Client: An arginine stands out on one helical face of my target, a DUF5667 domain-containing protein from unclassified Gemmatimonadota. I have a 67-residue minibinder modelled against that face.

The target sequence is: MRCLAVLCCVAATVAGAQQPTPPPSPPPPDSARAESALASPPPPTPEQKRFVDGLRTATRGIAQLKDGLNRVTRTQSTGDSVSRRRAGRLLVGLCGSARAFMARGRPYMKPAVYEDSIRLKARRLTAQMDSLIAYMAVCEQTASATPAPVAGELNKRMKSYDAVLREFRLAVGLPVKADSAQTARRQ

The starting binder is: MDPELARRRFEEYARYFGFSGDPTPEDLEAFREIARAFDAAPDRDDPRYKAAKERLYDLLLEMMDRA

A model of the two together, with the target as the first chain:
């Protein structure tokens, strides 16, 4: 009952907006059980939810950039100047789009909403995101002329970002997706 | 169907790929076929979804060449 139940819930949510079930109570009892059980993390605060929502918005931009980098590489592989110019124009657009998504999500990502070691991981994550945002501006200015070096640097920076993202997700109990780098290492 | 809806949907998809140019009616018709393929695919890993994404890149690159 993997994603089918989730997809059905999404569809029912859209259709059922006119027939609400009662809103669920806040889950404060989970805190008491988590202290005893050692298994369940406490539910996120509203501020922590905003952090995760901002991260989700930014991650969509980064994911689309990663996908588009594959097309940039294939477009350049034809080897002529027309193909390089096309790859550069596409990469400029992809960097601009990723920058816009990250800029929309980043302001909600305040590490202070977490404590202790999770706060430190959240700081590392936002620092890497800020570094990526800054590089998106460089990409927008330079990728037309030098798409291959820019794409290479983006791949390196996104791998570094993925590492801190993974550590943060593990710390807060968010799903960790199978890493394309791990799959590539096995092959 | 609705030209305004088709245009808005095109703009949303193109935004994820970094395109902001104005589509012609022919571009919107090509996009409608691509969108139908996206909607028919069961998930993002399906070969049909991946093929539709490549067709969208082809359309956007062609539009960029005209701009």
């Amino acid at each position: 009952m993997r994603c089918l139940a989730v997809l059905c819930c999404v569809a029912a949510t859209v259709a059922g907006a006119q027939q609400p079930t009662p809103p669920p109570s806040p889950p404060p009892p989970d805190s008491a059980r988590a202290e005893s059980a050692l298994a369940s993390p406490p539910p996120p605060t509203p501020e922590q939810k905003r952090f995760v929502d901002g991260l989700r918005t930014a991650t969509r931009g980064i994911a689309q950039l990663k996908d588009g980098l594959n097309r940039v590489t294939r477009t350049q592989s034809t080897g002529d100047s027309v193909s390089r110019r096309r790859a550069g124009r596409l990469l400029v657009g992809l960097c601009g789009s990723a920058r816009a998504f990250m800029a929309r999500g980043r302001p909600y990502m305040k590490p202070a909403v977490y404590e202790d070691s999770i706060r430190l991981k959240a700081r590392r994550l936002t620092a890497q995101m800020d570094s990526l945002i800054a590089y998106m501006a460089v990409c927008e200015q330079t990728a037309s002329a030098t798409p291959a070096p820019v794409a290479g640097e983006l791949n390196k920076r996104m791998k570094s970002y993925d590492a801190v993202l993974r550590e943060f997700r593990l710390a807060v109990g968010l799903p960790v997706k199978a890493d394309s780098a791990q799959t590539a290492r096995r092959q | 169907m609705d030209p305004e809806l088709a245009r808005r949907r095109f703009e949303e998809y193109a935004r994820y790929f970094g395109f902001s140019g104005d589509p012609t009616p022919e571009d919107l018709e090509a996009f409608r076929e691509i969108a139908r393929a996206f909607d028919a695919a069961p998930d993002r890993d399906d070969p049909r979804y991946k093929a539709a994404k490549e067709r969208l890149y082809d359309l956007l690159l062609e539009m960029m060449d005209r701009a």

Consultant: That arginine is the target's R71, which the binder's third helix meets with E54, Y57 and D58. The binder's first helix lies by target Q64, S97 and F101. Every structure and binding change here is computed, not measured.

Client: Binder R15 has a backbone hydrogen bond to target S97, and K53 a salt bridge to target D67. Binder Y57 hydrogen-bonds to target Q64, D67 and the G68 backbone, and rests against R71 and L90. With R15E/K53Y/Y57W, which way would binding move?

Consultant: Sharply downward, the model predicts, with no reliable pose. Losing a positive charge and a hydroxyl beside target D67 may be costly, but the three mutations cannot be separated.

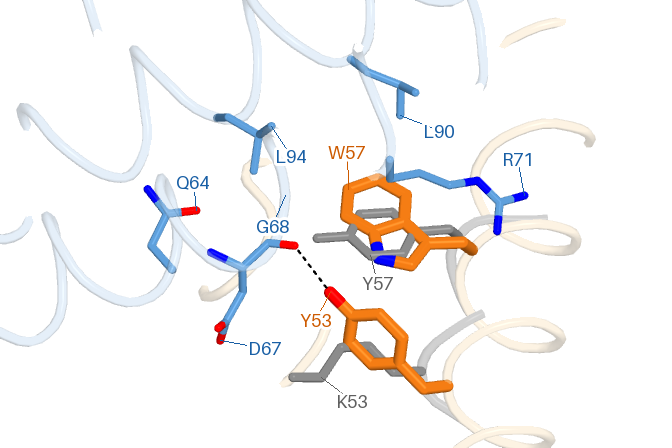
Binder Y57W and K53Y near target Q64, D67 and R71, with old side chains gray, new ones orange and target residues blue. Dashes in these pictures mark polar contacts in a single prediction; the description keeps to bonds found in a majority of the models.

Client: Binder M64, in helix 3, lies against target R89 and L90, with a backbone hydrogen bond to R89. Does M64Q tighten or loosen the modelled complex?

Consultant: It loosens it. The pose moves, and the glutamine keeps both R89 contacts but loses L90. A polar amide probably suits that leucine less well than methionine does.

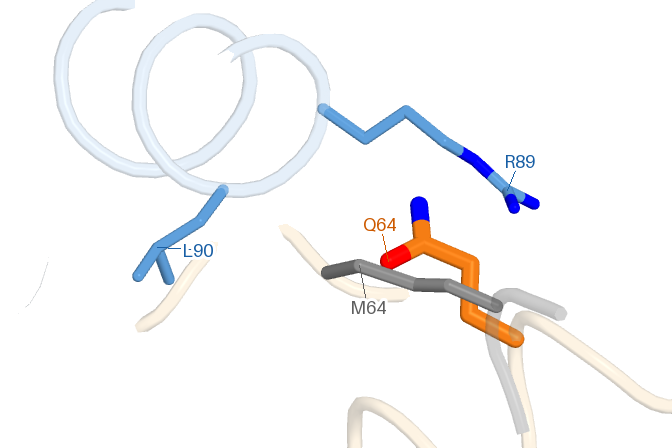
Binder M64Q with target R89 and L90.

Client: Binder E54 forms salt bridges with target R71 and R74. Changing it along with K53 and M64 gives K53R/E54M/M64V. Is that variant stronger or weaker than the starting design?

Consultant: Much weaker in the prediction, and it finds no dependable pose. Methionine cannot pair with arginine's charge, and valine may fall short of target L90, though no single mutation can be blamed.

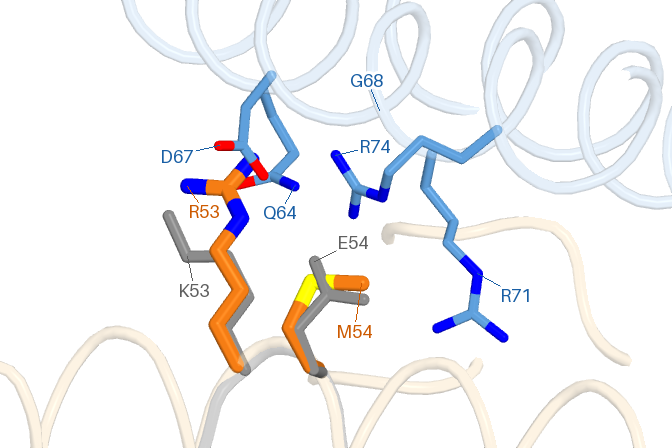
Binder E54M and K53R with target D67, R71 and R74.

Client: Binder E62, in helix 3, has no lasting target contact. Tell me whether E62D leaves binding better or worse.

Consultant: Better, by the model, so this becomes the current lead. The binder repositions, and D62 forms a salt bridge with target R86. The charge is unchanged, so the shorter side chain presumably places it more favorably.

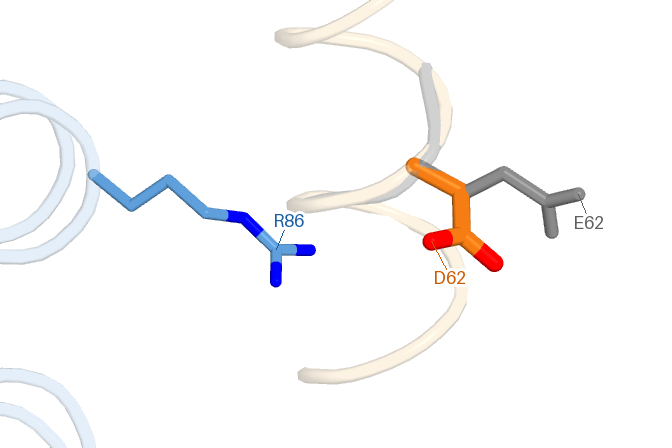
Binder E62D with target R86.

Client: Binder Y13, in helix 1, makes no consistent contact, while Y57 still hydrogen-bonds to target Q64, D67 and G68. How would Y13W/Y57R change engagement?

Consultant: It is predicted to weaken it greatly, leaving no trustworthy pose. Arginine at 57 removes the ring and puts positive charge near target R71, a plausible cause, although the bulkier W13 could contribute.

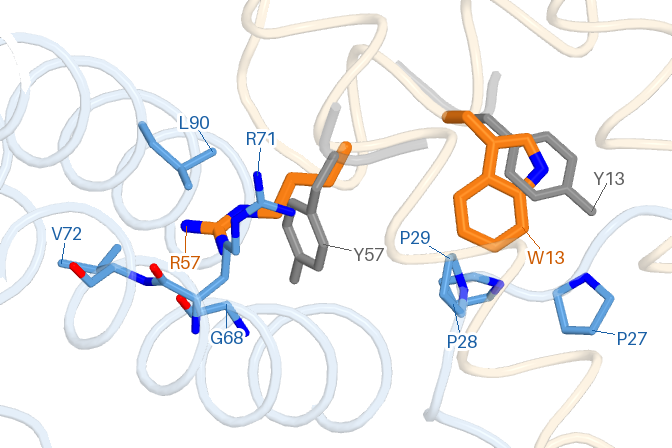
Binder Y57R and Y13W with target residues including G68, R71 and L90.

Client: Binder R44 sits in a loop without a stable contact, and L61 in helix 3 leans on target R86 and L90. Is R44K/L61M stronger than the current lead?

Consultant: Yes, it is predicted to be stronger, and both mutations carry forward. In an adjusted pose, K44 just grazes target T13, and M61 keeps the leucine's partners. Flexible methionine may fit better, but the contacts don't explain the gain or show which mutation supplies it.

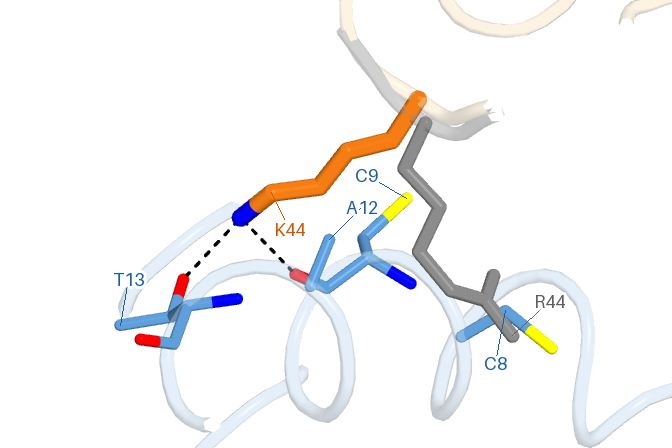
Binder R44K with target C8, C9, A12 and T13.

Client: Binder D65, in helix 3, now bridges to target R86 and R89, and Y57 retains its hydrogen bonds and packing. Where would Y57D/D65Q take binding?

Consultant: Far downward, most likely; the model cannot place the binder reliably. Aspartate lacks tyrosine's reach and would bring negative charge near target D67, while glutamine gives up two salt bridges. Either could matter.

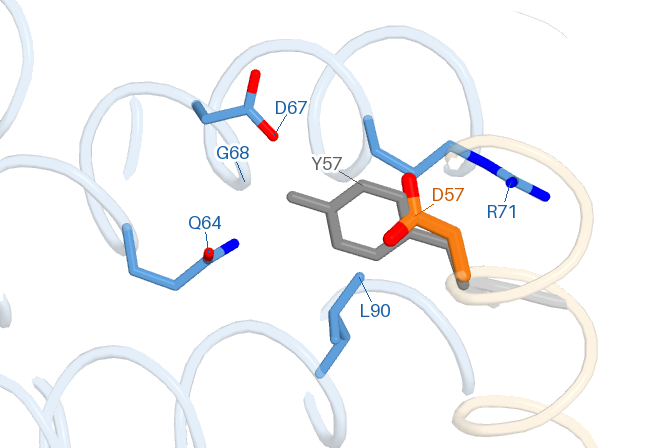
Binder Y57D with target Q64, D67, G68, R71 and L90.

Client: Binder F17, in helix 1, touches target Q64 and L94. Binder L5 in that helix and F19 in the following loop have no regular partners. Does L5E/F17R/F19I tighten or loosen the complex?

Consultant: It tightens the modelled complex and becomes the current lead. R17 lies against target L94 and makes a backbone-to-backbone hydrogen bond with it, I19 brushes target L90, and E5 has no steady partner.

As the pose shifts, binder Y16 gains a hydrogen bond to the target's R60 backbone, and M61 reaches target R71. Binder R15 loses its bond to S97, and Y57 loses its Q64 bond and L90 packing. The benefit may come from this overall reseating, and the mutations share the credit.

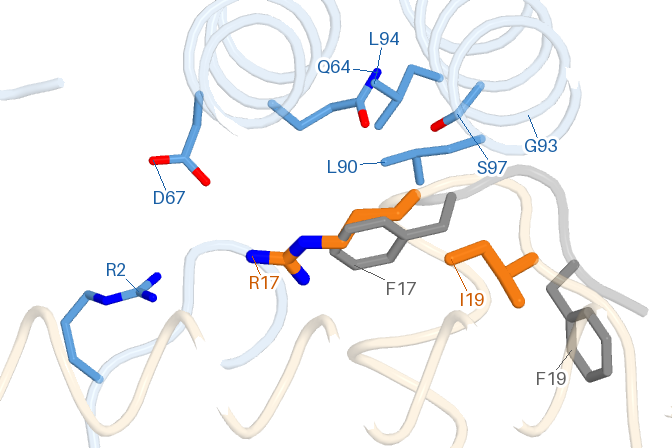
Binder F17R and F19I with target residues including Q64, L90 and L94.

Client: Binder K44 now holds no steady contact, and A67, the binder's last residue, only skims target R89. Is K44R/A67N stronger or weaker?

Consultant: Neither; predicted binding is about equal, so the current lead stays. The pose moves, but R44 finds no partner and N67 still only skims R89. Restoring the arginine at no apparent cost hints that L61M mattered more in the earlier pair.

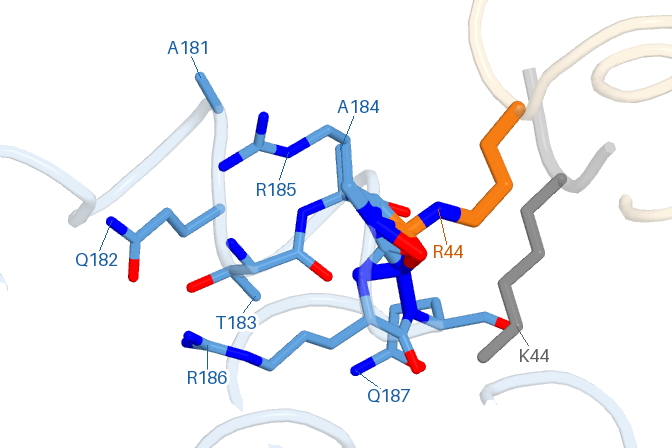
Binder K44R with target residues A181 through Q187.

Client: Binder R9, in helix 1, rests on target M1. Binder Y57 hydrogen-bonds to target D67 and the G68 backbone and lies over G68 and R71. Does R9M/Y57R leave binding better or worse?

Consultant: Far worse in the model, with no credible pose. Y57R has now fared badly alongside two different mutations, which points toward position 57 without clearing R9M.

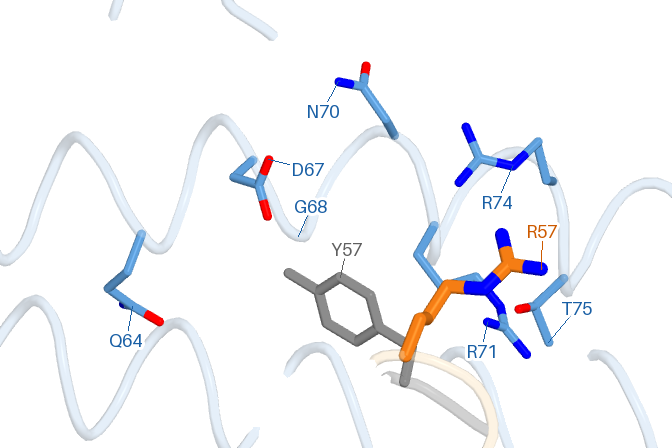
Binder Y57R with target residues including D67, G68, R71 and R74.

Client: Binder R17 has its backbone bond and packing with target L94, while Y49 in helix 3 has no persistent contact. How would R17M/Y49E change engagement?

Consultant: It weakens predicted engagement severely, and no reliable pose emerges. The contacts don't explain this, since methionine could offer the same backbone bond. Y49 might support the binder's own fold.

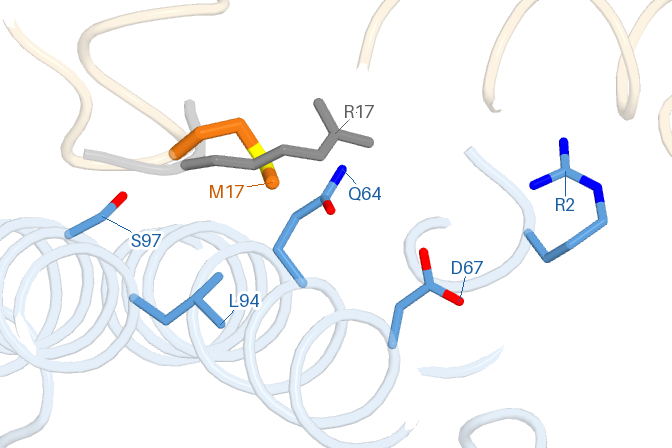
Binder R17M with target residues including Q64, D67 and L94.

Client: Binder D45 is a loop residue with no fixed partner, and D65 pairs with target R86 and R89. Is D45E/D65I stronger than the current lead?

Consultant: No, it is expected to be much weaker, and its placement is uncertain. Isoleucine cannot form either salt bridge. Both variants that remove the acid at 65 fare badly, suggesting it matters, though each carries another mutation.

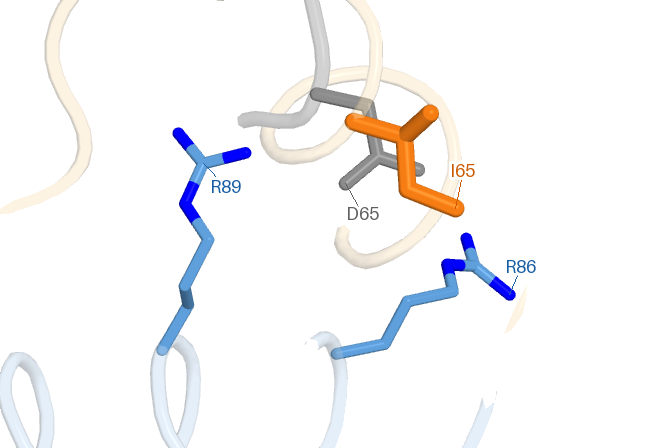
Binder D65I with target R86 and R89.

Client: Binder I19 lightly touches target L90, and Y49 has no steady contact. Which way would I19V/Y49R move binding?

Consultant: Steeply downward, by prediction. V19 still brushes L90 and R49 finds no partner, but the pose changes. Binder R17 trades its L94 backbone bond for a salt bridge to target D67 and a bond to the Q64 backbone. Binder Y57 regains target L90, while M61 leaves R71. Both charged replacements for Y49 accompany large losses, which fits an indirect structural role without proving one.

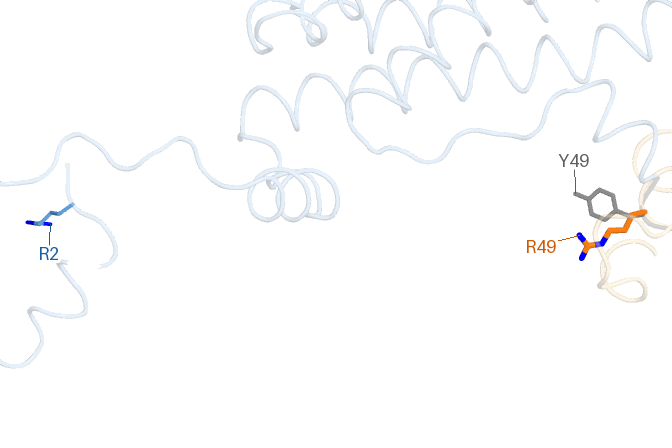
Binder Y49R with target R2.

Client: Binder Y16 nestles against target R60, Q64 and F101, with hydrogen bonds to R60 and S97. Binder K53 pairs with target D67, and M61 touches R71, R86 and L90. Does Y16Q/K53E/M61N tighten or loosen the complex?

Consultant: It loosens the computed complex drastically, with no convincing pose. Two large packing side chains become smaller amides, and E53 would face a like charge at target D67. Any of these could contribute.

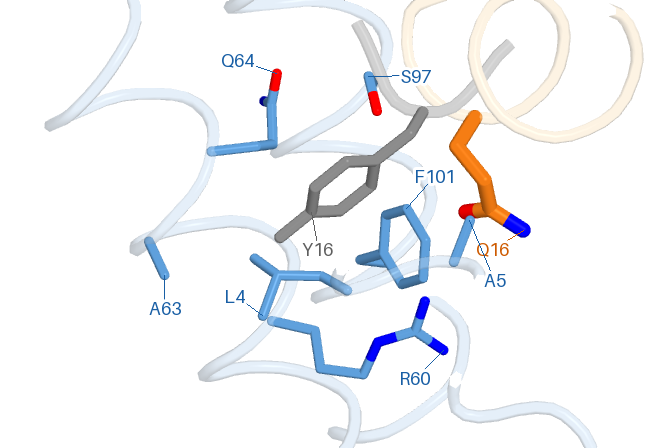
Binder Y16Q with target residues including R60, Q64, S97 and F101.

Client: Binder D45 has no steady partner, and K53 packs and pairs with target D67. Is D45M/K53R stronger or weaker?

Consultant: Much weaker, as modelled, again without a dependable pose. Arginine keeps the charge, so lysine's shape may matter, or D45 may stabilize its loop. Every variant changing either position fares badly, but none isolates it.

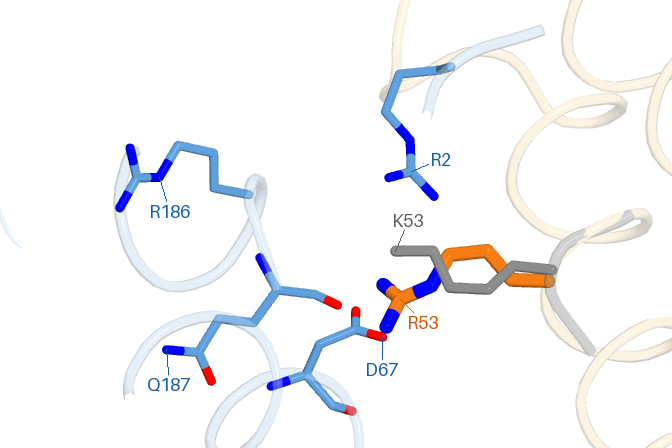
Binder K53R with target residues including R2 and D67.

Client: Binder Y57 bonds to target D67 and the G68 backbone while covering G68 and R71. Does Y57F leave binding better or worse?

Consultant: Worse, the model says. F57 still covers G68 and R71 and adds L90, but both hydrogen bonds disappear. In the shifted pose, binder R17 picks up target D67 and the Q64 backbone, and Y16 loses its packing on R60. Only the hydroxyl is removed, so its bonds probably help hold the binder in position.

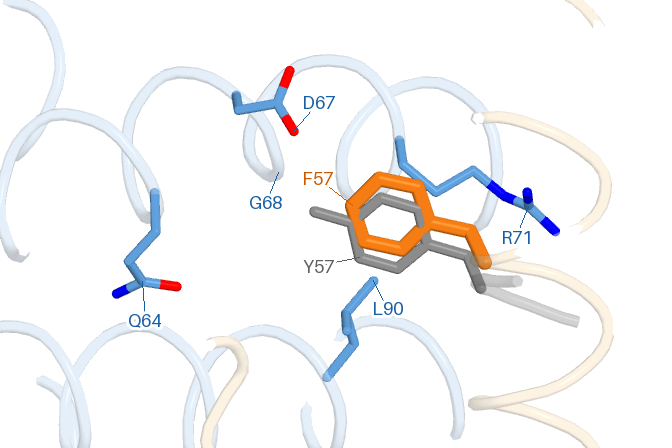
Binder Y57F with target Q64, D67, G68, R71 and L90.

Client: Which design comes out best overall?

Consultant: The one carrying L5E/F17R/F19I/R44K/L61M/E62D. It is predicted to bind far better than the start, with a confidently modelled interface.

Its sequence is: MDPEEARRRFEEYARYRGISGDPTPEDLEAFREIARAFDAAPDKDDPRYKAAKERLYDLLMDMMDRA

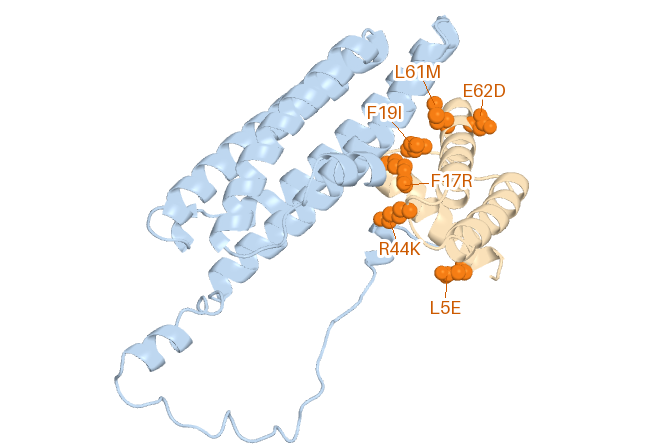
The whole final complex, with the target pale blue, the binder pale orange and side chains that differ from the start as orange spheres.

Client: What does this target want from a binder?

Consultant: The predictions favor acids facing its arginines: binder E54 and D58 at target R71, with E54 also reaching R74, and binder D62 and D65 at target R86, with D65 also reaching R89. They favor tyrosine at binder 57, its ring over target G68 and R71 and its hydroxyl available for hydrogen bonds, with binder K53 pairing with target D67. Methionines at binder 61 and 64 cover target L90. On helix 1, binder Y16 sits against target R60, Q64 and F101, and R17 against L94.

Single mutations support aspartate at 62, tyrosine at 57 and methionine at 64; the rest is inferred from contacts and combined changes. The predictions argue against removing Y57's hydroxyl, putting polar residues against target L90, stripping the acids that meet the arginines, or assuming that binder residues without target contacts, such as D45 and Y49, are free to change.